A binding site made mostly of helix surface poses a problem of chemical matching. Greasy and charged side chains lie close together, and a binder must make up for the water it displaces from each. Here that surface belongs to the cell division protein ZapB from Thermodesulfobacterium, and the binder is a helical minibinder of 81 residues.

Target sequence: MGIVYDEVWFTTSREIKVCEENIKSLTKKLEALEKELNVKVSELEELQIKDNPKLRKLWQTYKALESEKQRLAGLKAFMEKS

Starting design: SKERLRILKAQGPGVIERAKKKVAEAEAAGINTKSMRDLKKLLHIFQFRFSQIQNQKRPSSDLLRTSLKVKRAIEEILAAN

Co-folded model of the target and the binder:
């Protein structure tokens, strides 16, 4: 029984660390794209994204970042309840 | 990996329901053995892990392996009680 708990704790803790590093990397990528394109992701409109590959990459990076933030929050909430 | 996922998707809901029923029965009877406390913890862990599996396009090997171990630990308690 203790081995199962330890393994779950270890793998969840490792997943949190990976998720945090992903957020750092995606944040840097997002900031670089915003600087290159001279635009904030908050200013994007759907029609601008549809036919512009660089704006689409910016939007996809933002969505990936938000997904990782939501995943991290879920992992941390689970660890706090355990 | 594909086999672990298939097993977890096929058997996960049933294991969750059986564990919930056993916990409810124990609570109604005032039973608070170590086995029932362990079952409650393992059920909580498994429900979290199962939701991860259902929400991810390609669940990792570690997620699948540890989820299967937790499922087996639940099943052992259910079989013994």
């Amino acid at each position: 029984m203790g081995i199962v708990y330890d393994e779950v704790w270890f793998t969840t803790s490792r997943e949190i660390k990976v998720c945090e590093e992903n957020i750092k990397s995606l944040t840097k990528k997002l900031e670089a794209l915003e600087k290159e394109l001279n635009v904030k992701v908050s200013e994007l409109e759907e029609l601008q994204i549809k036919d512009n590959p660089k704006l689409r990459k910016l939007w996809q990076t933002y969505k990936a970042l938000e997904s990782e933030k939501q995943r991290l929050a879920g992992l941390k909430a689970f660890m706090e309840k355990s | 990996s594909k086999e672990r996922l298939r097993i977890l998707k096929a058997q996960g809901p049933g294991v969750i329901e059986r564990a919930k029923k056993k916990v409810a029965e124990a609570e109604a009877a005032g039973i608070n053995t170590k086995s029932m406390r362990d079952l409650k913890k393992l059920l909580h862990i498994f429900q979290f892990r199962f939701s991860q599996i259902q929400n991810q396009k390609r669940p990792s090997s570690d997620l699948l392996r540890t989820s299967l171990k937790v499922k087996r630990a639940i099943e052992e308690i259910l079989a013994a009680n």

Every structure here, and the effect of every swap, comes from computation rather than measurement. Each mutant is made from, and compared with, the best design so far, called the working design.

The first swap is R49N, in the binder's second helix. The starting design has no reliable placement on ZapB, so no contacts can be assigned to its Arg49. The mutant ranks far higher and becomes the working design. Asn49 has no consistent partner on the target, so its contacts do not explain the gain. Possibly the benefit lies in removing a long, charged side chain from a spot that cannot accommodate it.

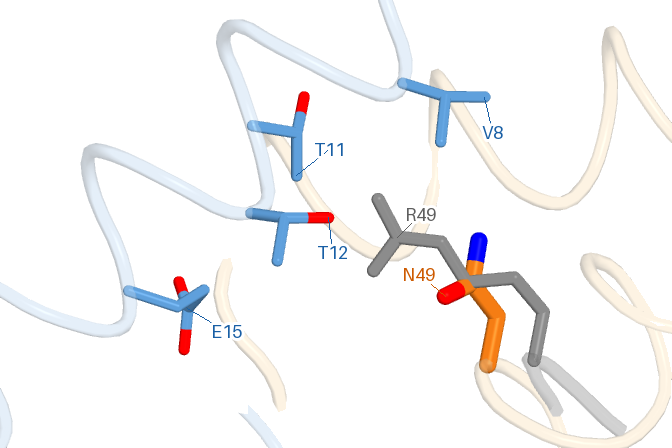
R49N beside target Val8, Thr11, Thr12 and Glu15, with the old side chain in gray, the new one in orange and target residues in blue. Only one of the repeated predictions is pictured each time, with dashes for its possible hydrogen bonds; the description keeps to bonds found in a majority of the models.

One turn away, binder Ile45 rests against target Tyr5, Val8 and Phe78. With I45H, predicted binding is much weaker, and Ile45 stays. The mutant cannot be placed on the target with confidence. Histidine's ring nitrogens need hydrogen-bond partners, which this largely nonpolar patch probably fails to supply.

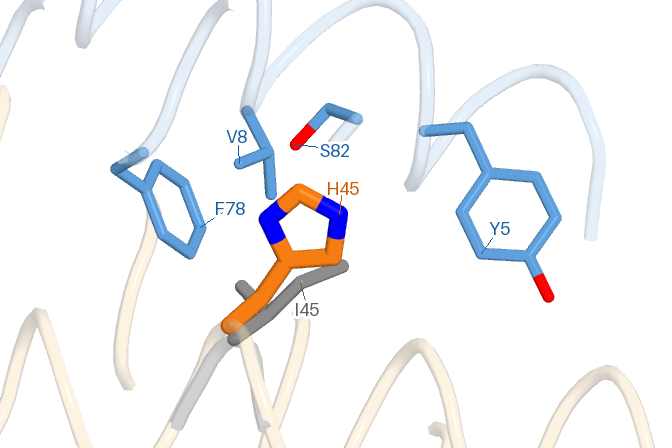
I45H with target Tyr5, Val8, Phe78 and Ser82.

I45A cuts the same isoleucine, lodged among target Tyr5, Val8 and Phe78, down to a methyl group. The predicted effect is strongly negative, and the swap is dropped. Again no dependable binding arrangement emerges. Since alanine is also nonpolar, the position seems to need bulk as well as greasiness.

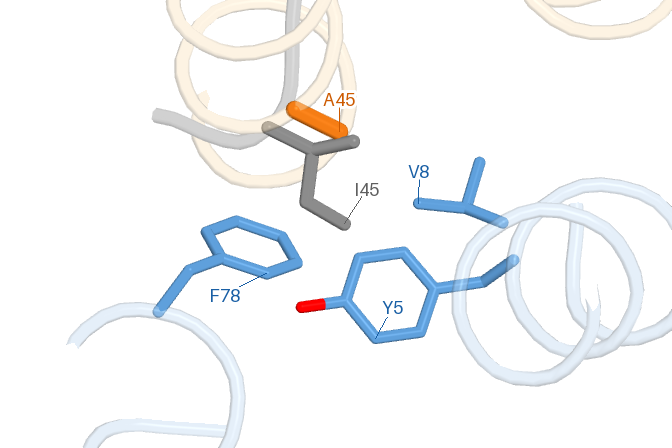
I45A with target Tyr5, Val8 and Phe78.

Q56L alters the loop after the binder's second helix, where Gln56 only grazes target Glu15 and Arg71. The swap is expected to enhance affinity and is carried forward. Leu56 lies against target Arg71, and binder Gln52 gains a hydrogen bond to that same residue. Arginine has a hydrocarbon stalk beneath its charged tip, so leucine can be a good neighbor and may steady it for the new bond.

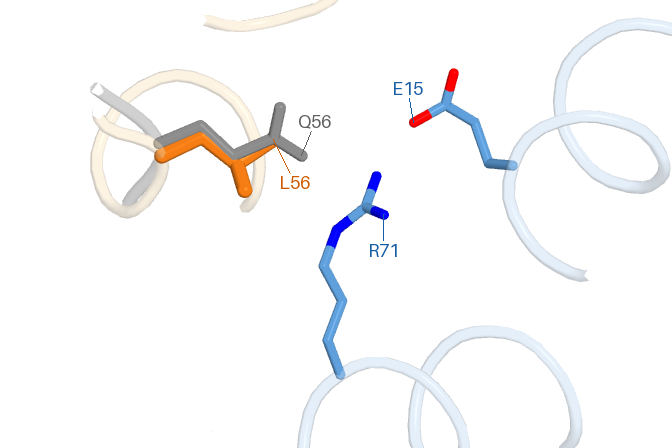
Q56L with target Glu15 and Arg71.

Earlier in the second helix, binder Asp38 forms a hydrogen bond with target Tyr5. The D38I mutant ranks far lower and is set aside. Its position on ZapB becomes uncertain. Isoleucine's side chain cannot accept a hydrogen bond, so the swap plausibly removes a tether at this end of the interface.

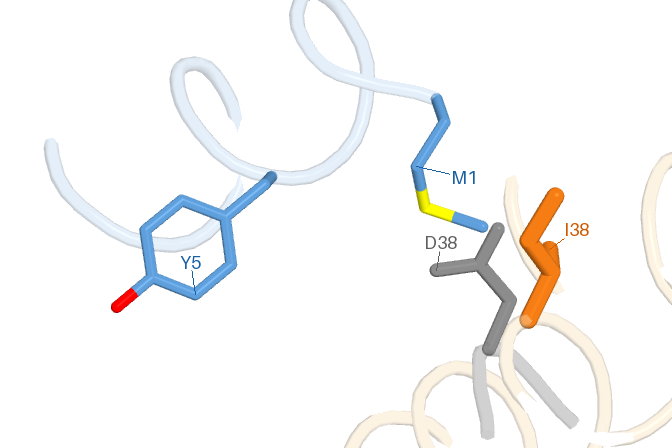
D38I with target Met1 and Tyr5.

D38T puts a hydroxyl group in place of the carboxylate that bonds to target Tyr5. This is expected to reduce affinity sharply, so the binder keeps Asp38. Thr38 touches target Met1 but does not recover the bond to Tyr5. Polarity alone is apparently insufficient, and aspartate's geometry or charge may matter. Threonine and isoleucine also both branch next to the backbone, which could be awkward at this point in the helix.

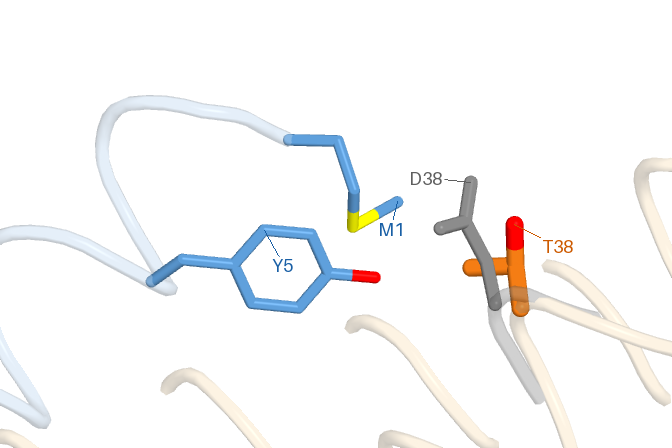
D38T with target Met1 and Tyr5.

N49F places an aromatic ring where binder Asn49 makes no lasting contact. Predicted binding is stronger, and Phe49 joins Leu56 in the working design. The ring settles against target Val8, Thr11 and Phe78. Because binder Ile45 also meets that valine and phenylalanine, the likely gain is a larger continuous area of nonpolar surface hidden from water.

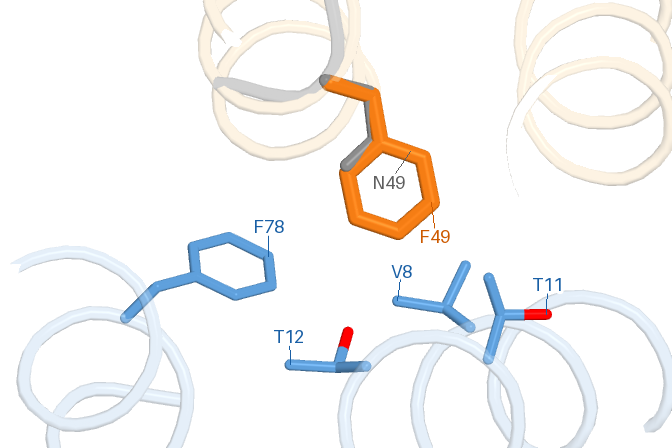
N49F with target Val8, Thr11, Thr12 and Phe78.

Binder Lys41, in the second helix, leans on target Tyr5, and K41R exchanges it for another long, positive side chain. The ranking is about the same, so Lys41 remains. Arg41 leans on the same tyrosine, suggesting that either residue can cover the ring.

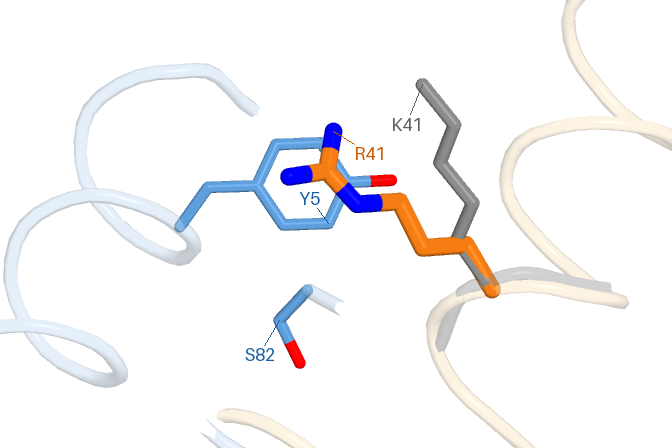
K41R with target Tyr5 and Ser82.

F49D substitutes a small acid for the binder ring that contacts target Val8, Thr11 and Phe78. The predicted effect is large and negative, and Phe49 is retained. No trustworthy complex is obtained, just as with the original arginine. Charge of either sign thus appears unwelcome here, probably because it would have to shed water beside a nonpolar surface.

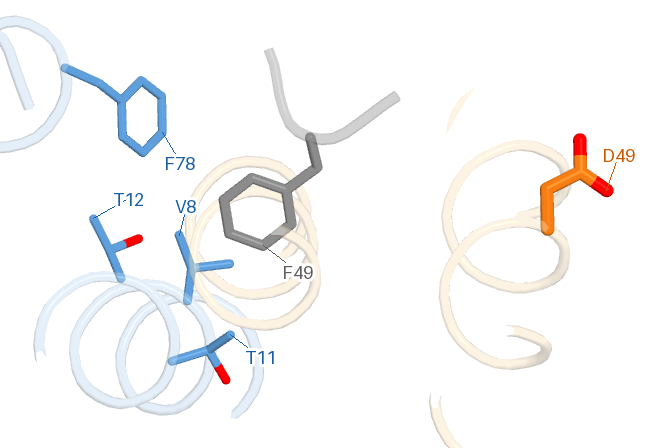
F49D laid onto the earlier design's pose, with target Val8, Thr11, Thr12 and Phe78.

Near the end of the second helix, binder Gln52 hydrogen-bonds to target Arg71. Q52K makes predicted binding far weaker and is not kept. Lys52 finds no regular partner, and binder Leu56 also loses its contact with Arg71. Lysine cannot accept a hydrogen bond from arginine and carries the same charge, so repulsion may disturb this whole corner of the interface.

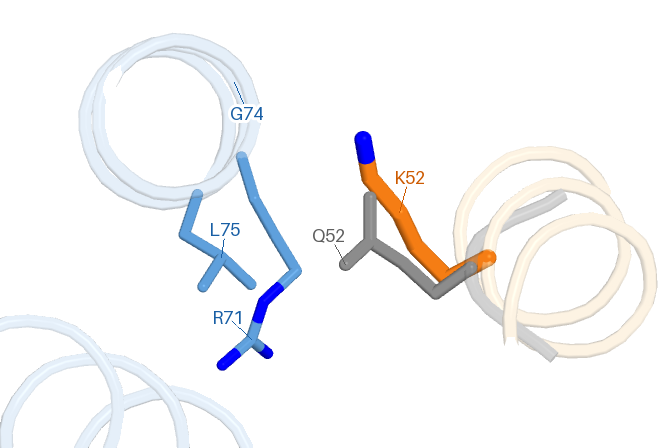
Q52K with target Arg71, Gly74 and Leu75.

In the binder's third helix, D62Q neutralizes an aspartate that forms a salt bridge with target Arg14. Predicted binding is essentially unchanged, and Asp62 stays. Gln62 hydrogen-bonds to target Thr11 and lies against both Thr11 and Arg14, while binder Leu63 picks up a contact with target Glu15. These interactions may roughly offset the lost charge pair.

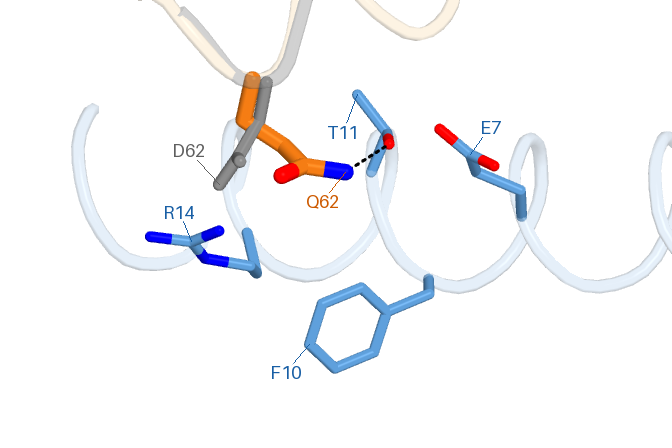
D62Q with target Glu7, Phe10, Thr11 and Arg14.

Binder Phe48, in the second helix, covers target Gly74, Leu75 and Phe78, and F48Y adds a hydroxyl to its ring. The predicted effect is neutral, leaving Phe48 in place. Tyr48 still presses on target Leu75 and Phe78 and forms hydrogen bonds to the backbone of Gly74 and Leu75. Those bonds may merely repay the cost of taking the hydroxyl out of water.

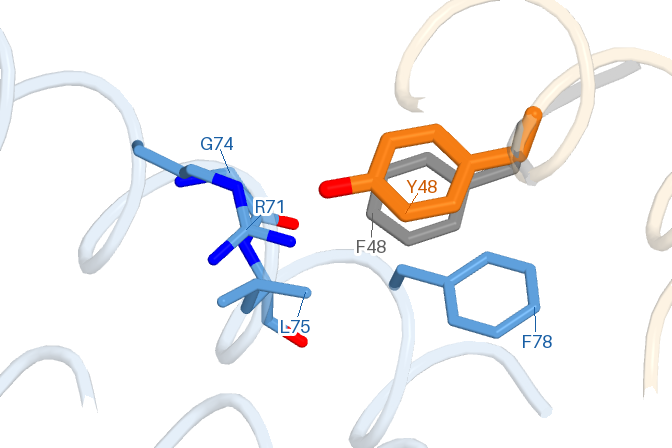
F48Y with target Arg71, Gly74, Leu75 and Phe78.

F48I trades that ring, spread over target Gly74, Leu75 and Phe78, for a branched hydrocarbon. This mutant ranks much lower and is discarded. Ile48 reaches only target Phe78, and binder Phe49 loses its own contact with that residue. Binder Gln52 now rests on target Arg71 and Leu75, and binder Leu63 on target Glu15, without making up the difference. Glycine has no side chain, so it leaves a shallow opening on the target helix that a broad, flat ring probably fills better.

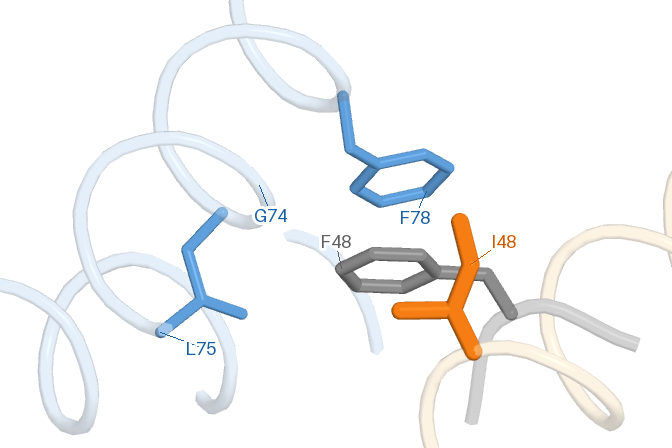
F48I with target Gly74, Leu75 and Phe78.

Binder Lys69, in the third helix, runs alongside target Glu7 and forms a salt bridge with it. K69R is expected to leave affinity about where it is, and the lysine is kept. Arg69 preserves the bridge while shifting its packing to target Val4. Either positive residue seems able to serve.

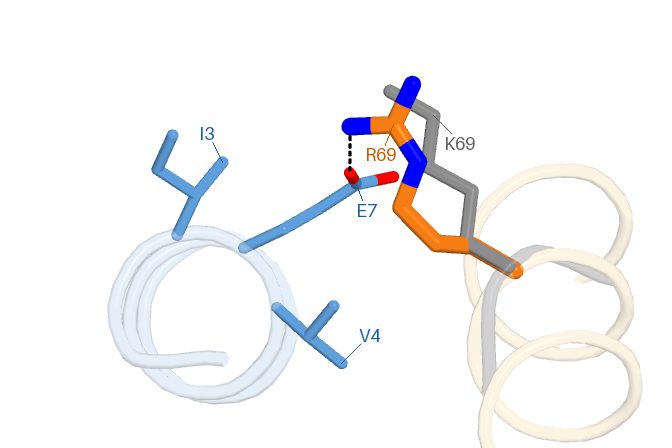
K69R with target Ile3, Val4 and Glu7.

I45M puts a flexible, unbranched chain where binder Ile45 meets target Tyr5, Val8 and Phe78. The mutant ranks roughly level with the working design, which keeps isoleucine. Met45 touches the same residues. Taken with histidine and alanine, this suggests that sufficient nonpolar volume matters more here than exact shape.

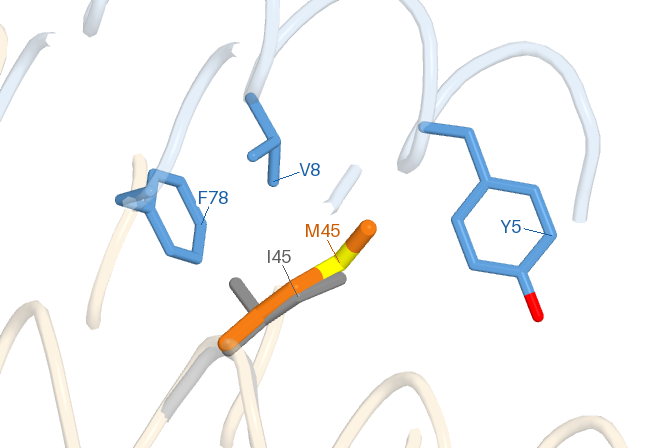
I45M with target Tyr5, Val8 and Phe78.

Next door, binder His44 sits against Lys81, near the target's C-terminus. With H44R, predicted binding hardly changes, and His44 remains. Arg44 only brushes target Phe78, Lys81 and Ser82. That the contact can loosen with so little consequence implies that this position contributes little.

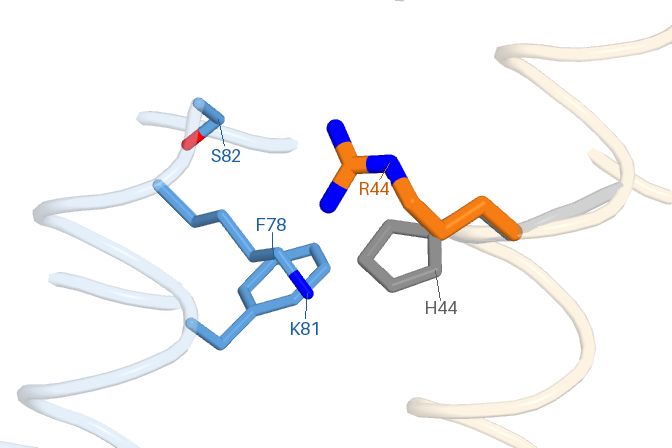
H44R with target Phe78, Lys81 and Ser82.

F49V puts a compact nonpolar side chain in place of the binder ring lying on target Val8, Thr11 and Phe78. The swap is expected to reduce affinity, though less severely than F49D, and is not adopted. Val49 makes no persistent contact. Valine presumably avoids the penalty for charge but is too short to reach the patch.

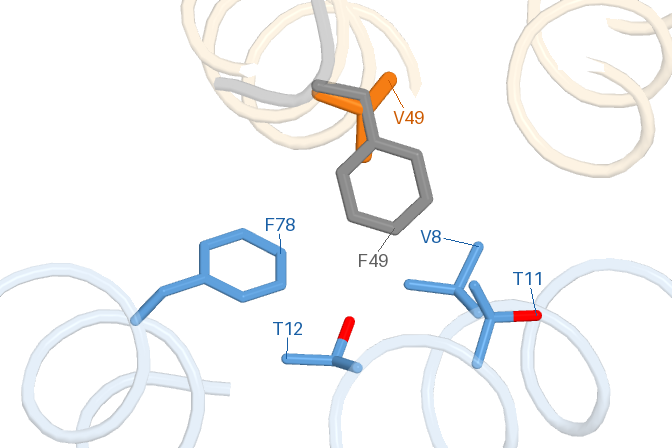
F49V with target Val8, Thr11, Thr12 and Phe78.

D62S replaces binder Asp62, the salt-bridge partner of target Arg14, with a small, neutral side chain. The ranking holds about steady, and the working design is unchanged. Ser62 hydrogen-bonds to target Thr11. As with glutamine, another polar contact appears able to stand in for the salt bridge.

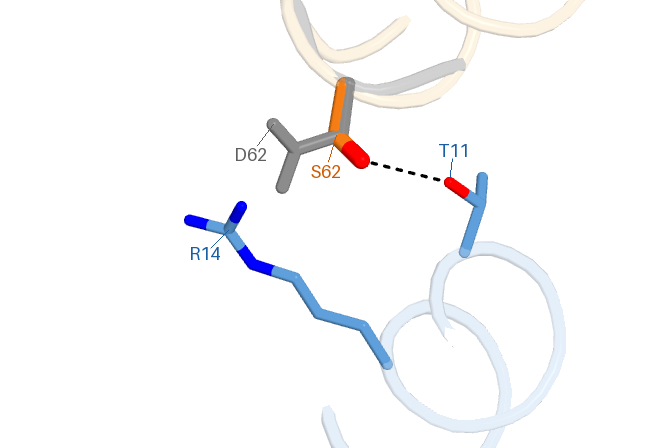
D62S with target Thr11 and Arg14.

The best design overall carries Q56L and R49F, the latter reached by way of asparagine. It ranks far higher than the starting design, and its interface is predicted with confidence.

Final design: SKERLRILKAQGPGVIERAKKKVAEAEAAGINTKSMRDLKKLLHIFQFFFSQIQNLKRPSSDLLRTSLKVKRAIEEILAAN

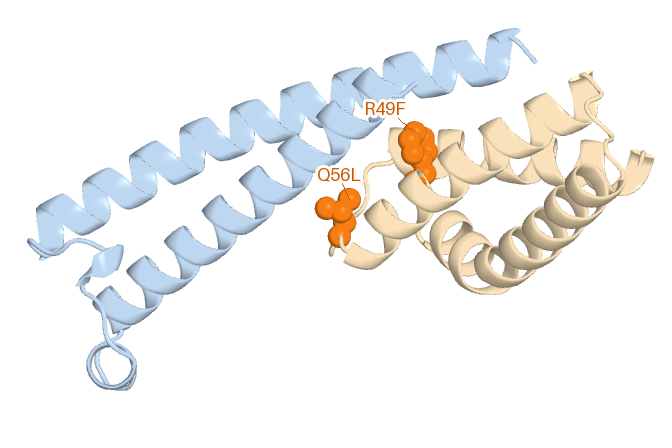
The whole final complex, with the target in pale blue, the binder in pale orange and the side chains that differ from the start as orange spheres.

Against ZapB, the predictions favor a nonpolar core on the binder's second helix, centered on target Val8 and Phe78. Binder position 45 needs a sizable hydrophobic side chain such as isoleucine or methionine. Position 48 prefers an aromatic ring, either phenylalanine or tyrosine, and position 49 does best with phenylalanine among the residues tried.

On either side of that core, they favor specific polar partners: binder Asp38 for target Tyr5, and binder Gln52 for target Arg71, with binder Leu56 against the same arginine. There is more freedom elsewhere. Binder positions 41 and 69 accept lysine or arginine, 44 accepts histidine or arginine, and 62 accepts aspartate, glutamine or serine.

The binder changes predicted to weaken binding, and so the ones to avoid, are a small or polar residue at 45, loss of the ring at 48, a short side chain or especially a charge at 49, loss of the hydrogen bond at 38, and a positive charge at 52 facing target Arg71.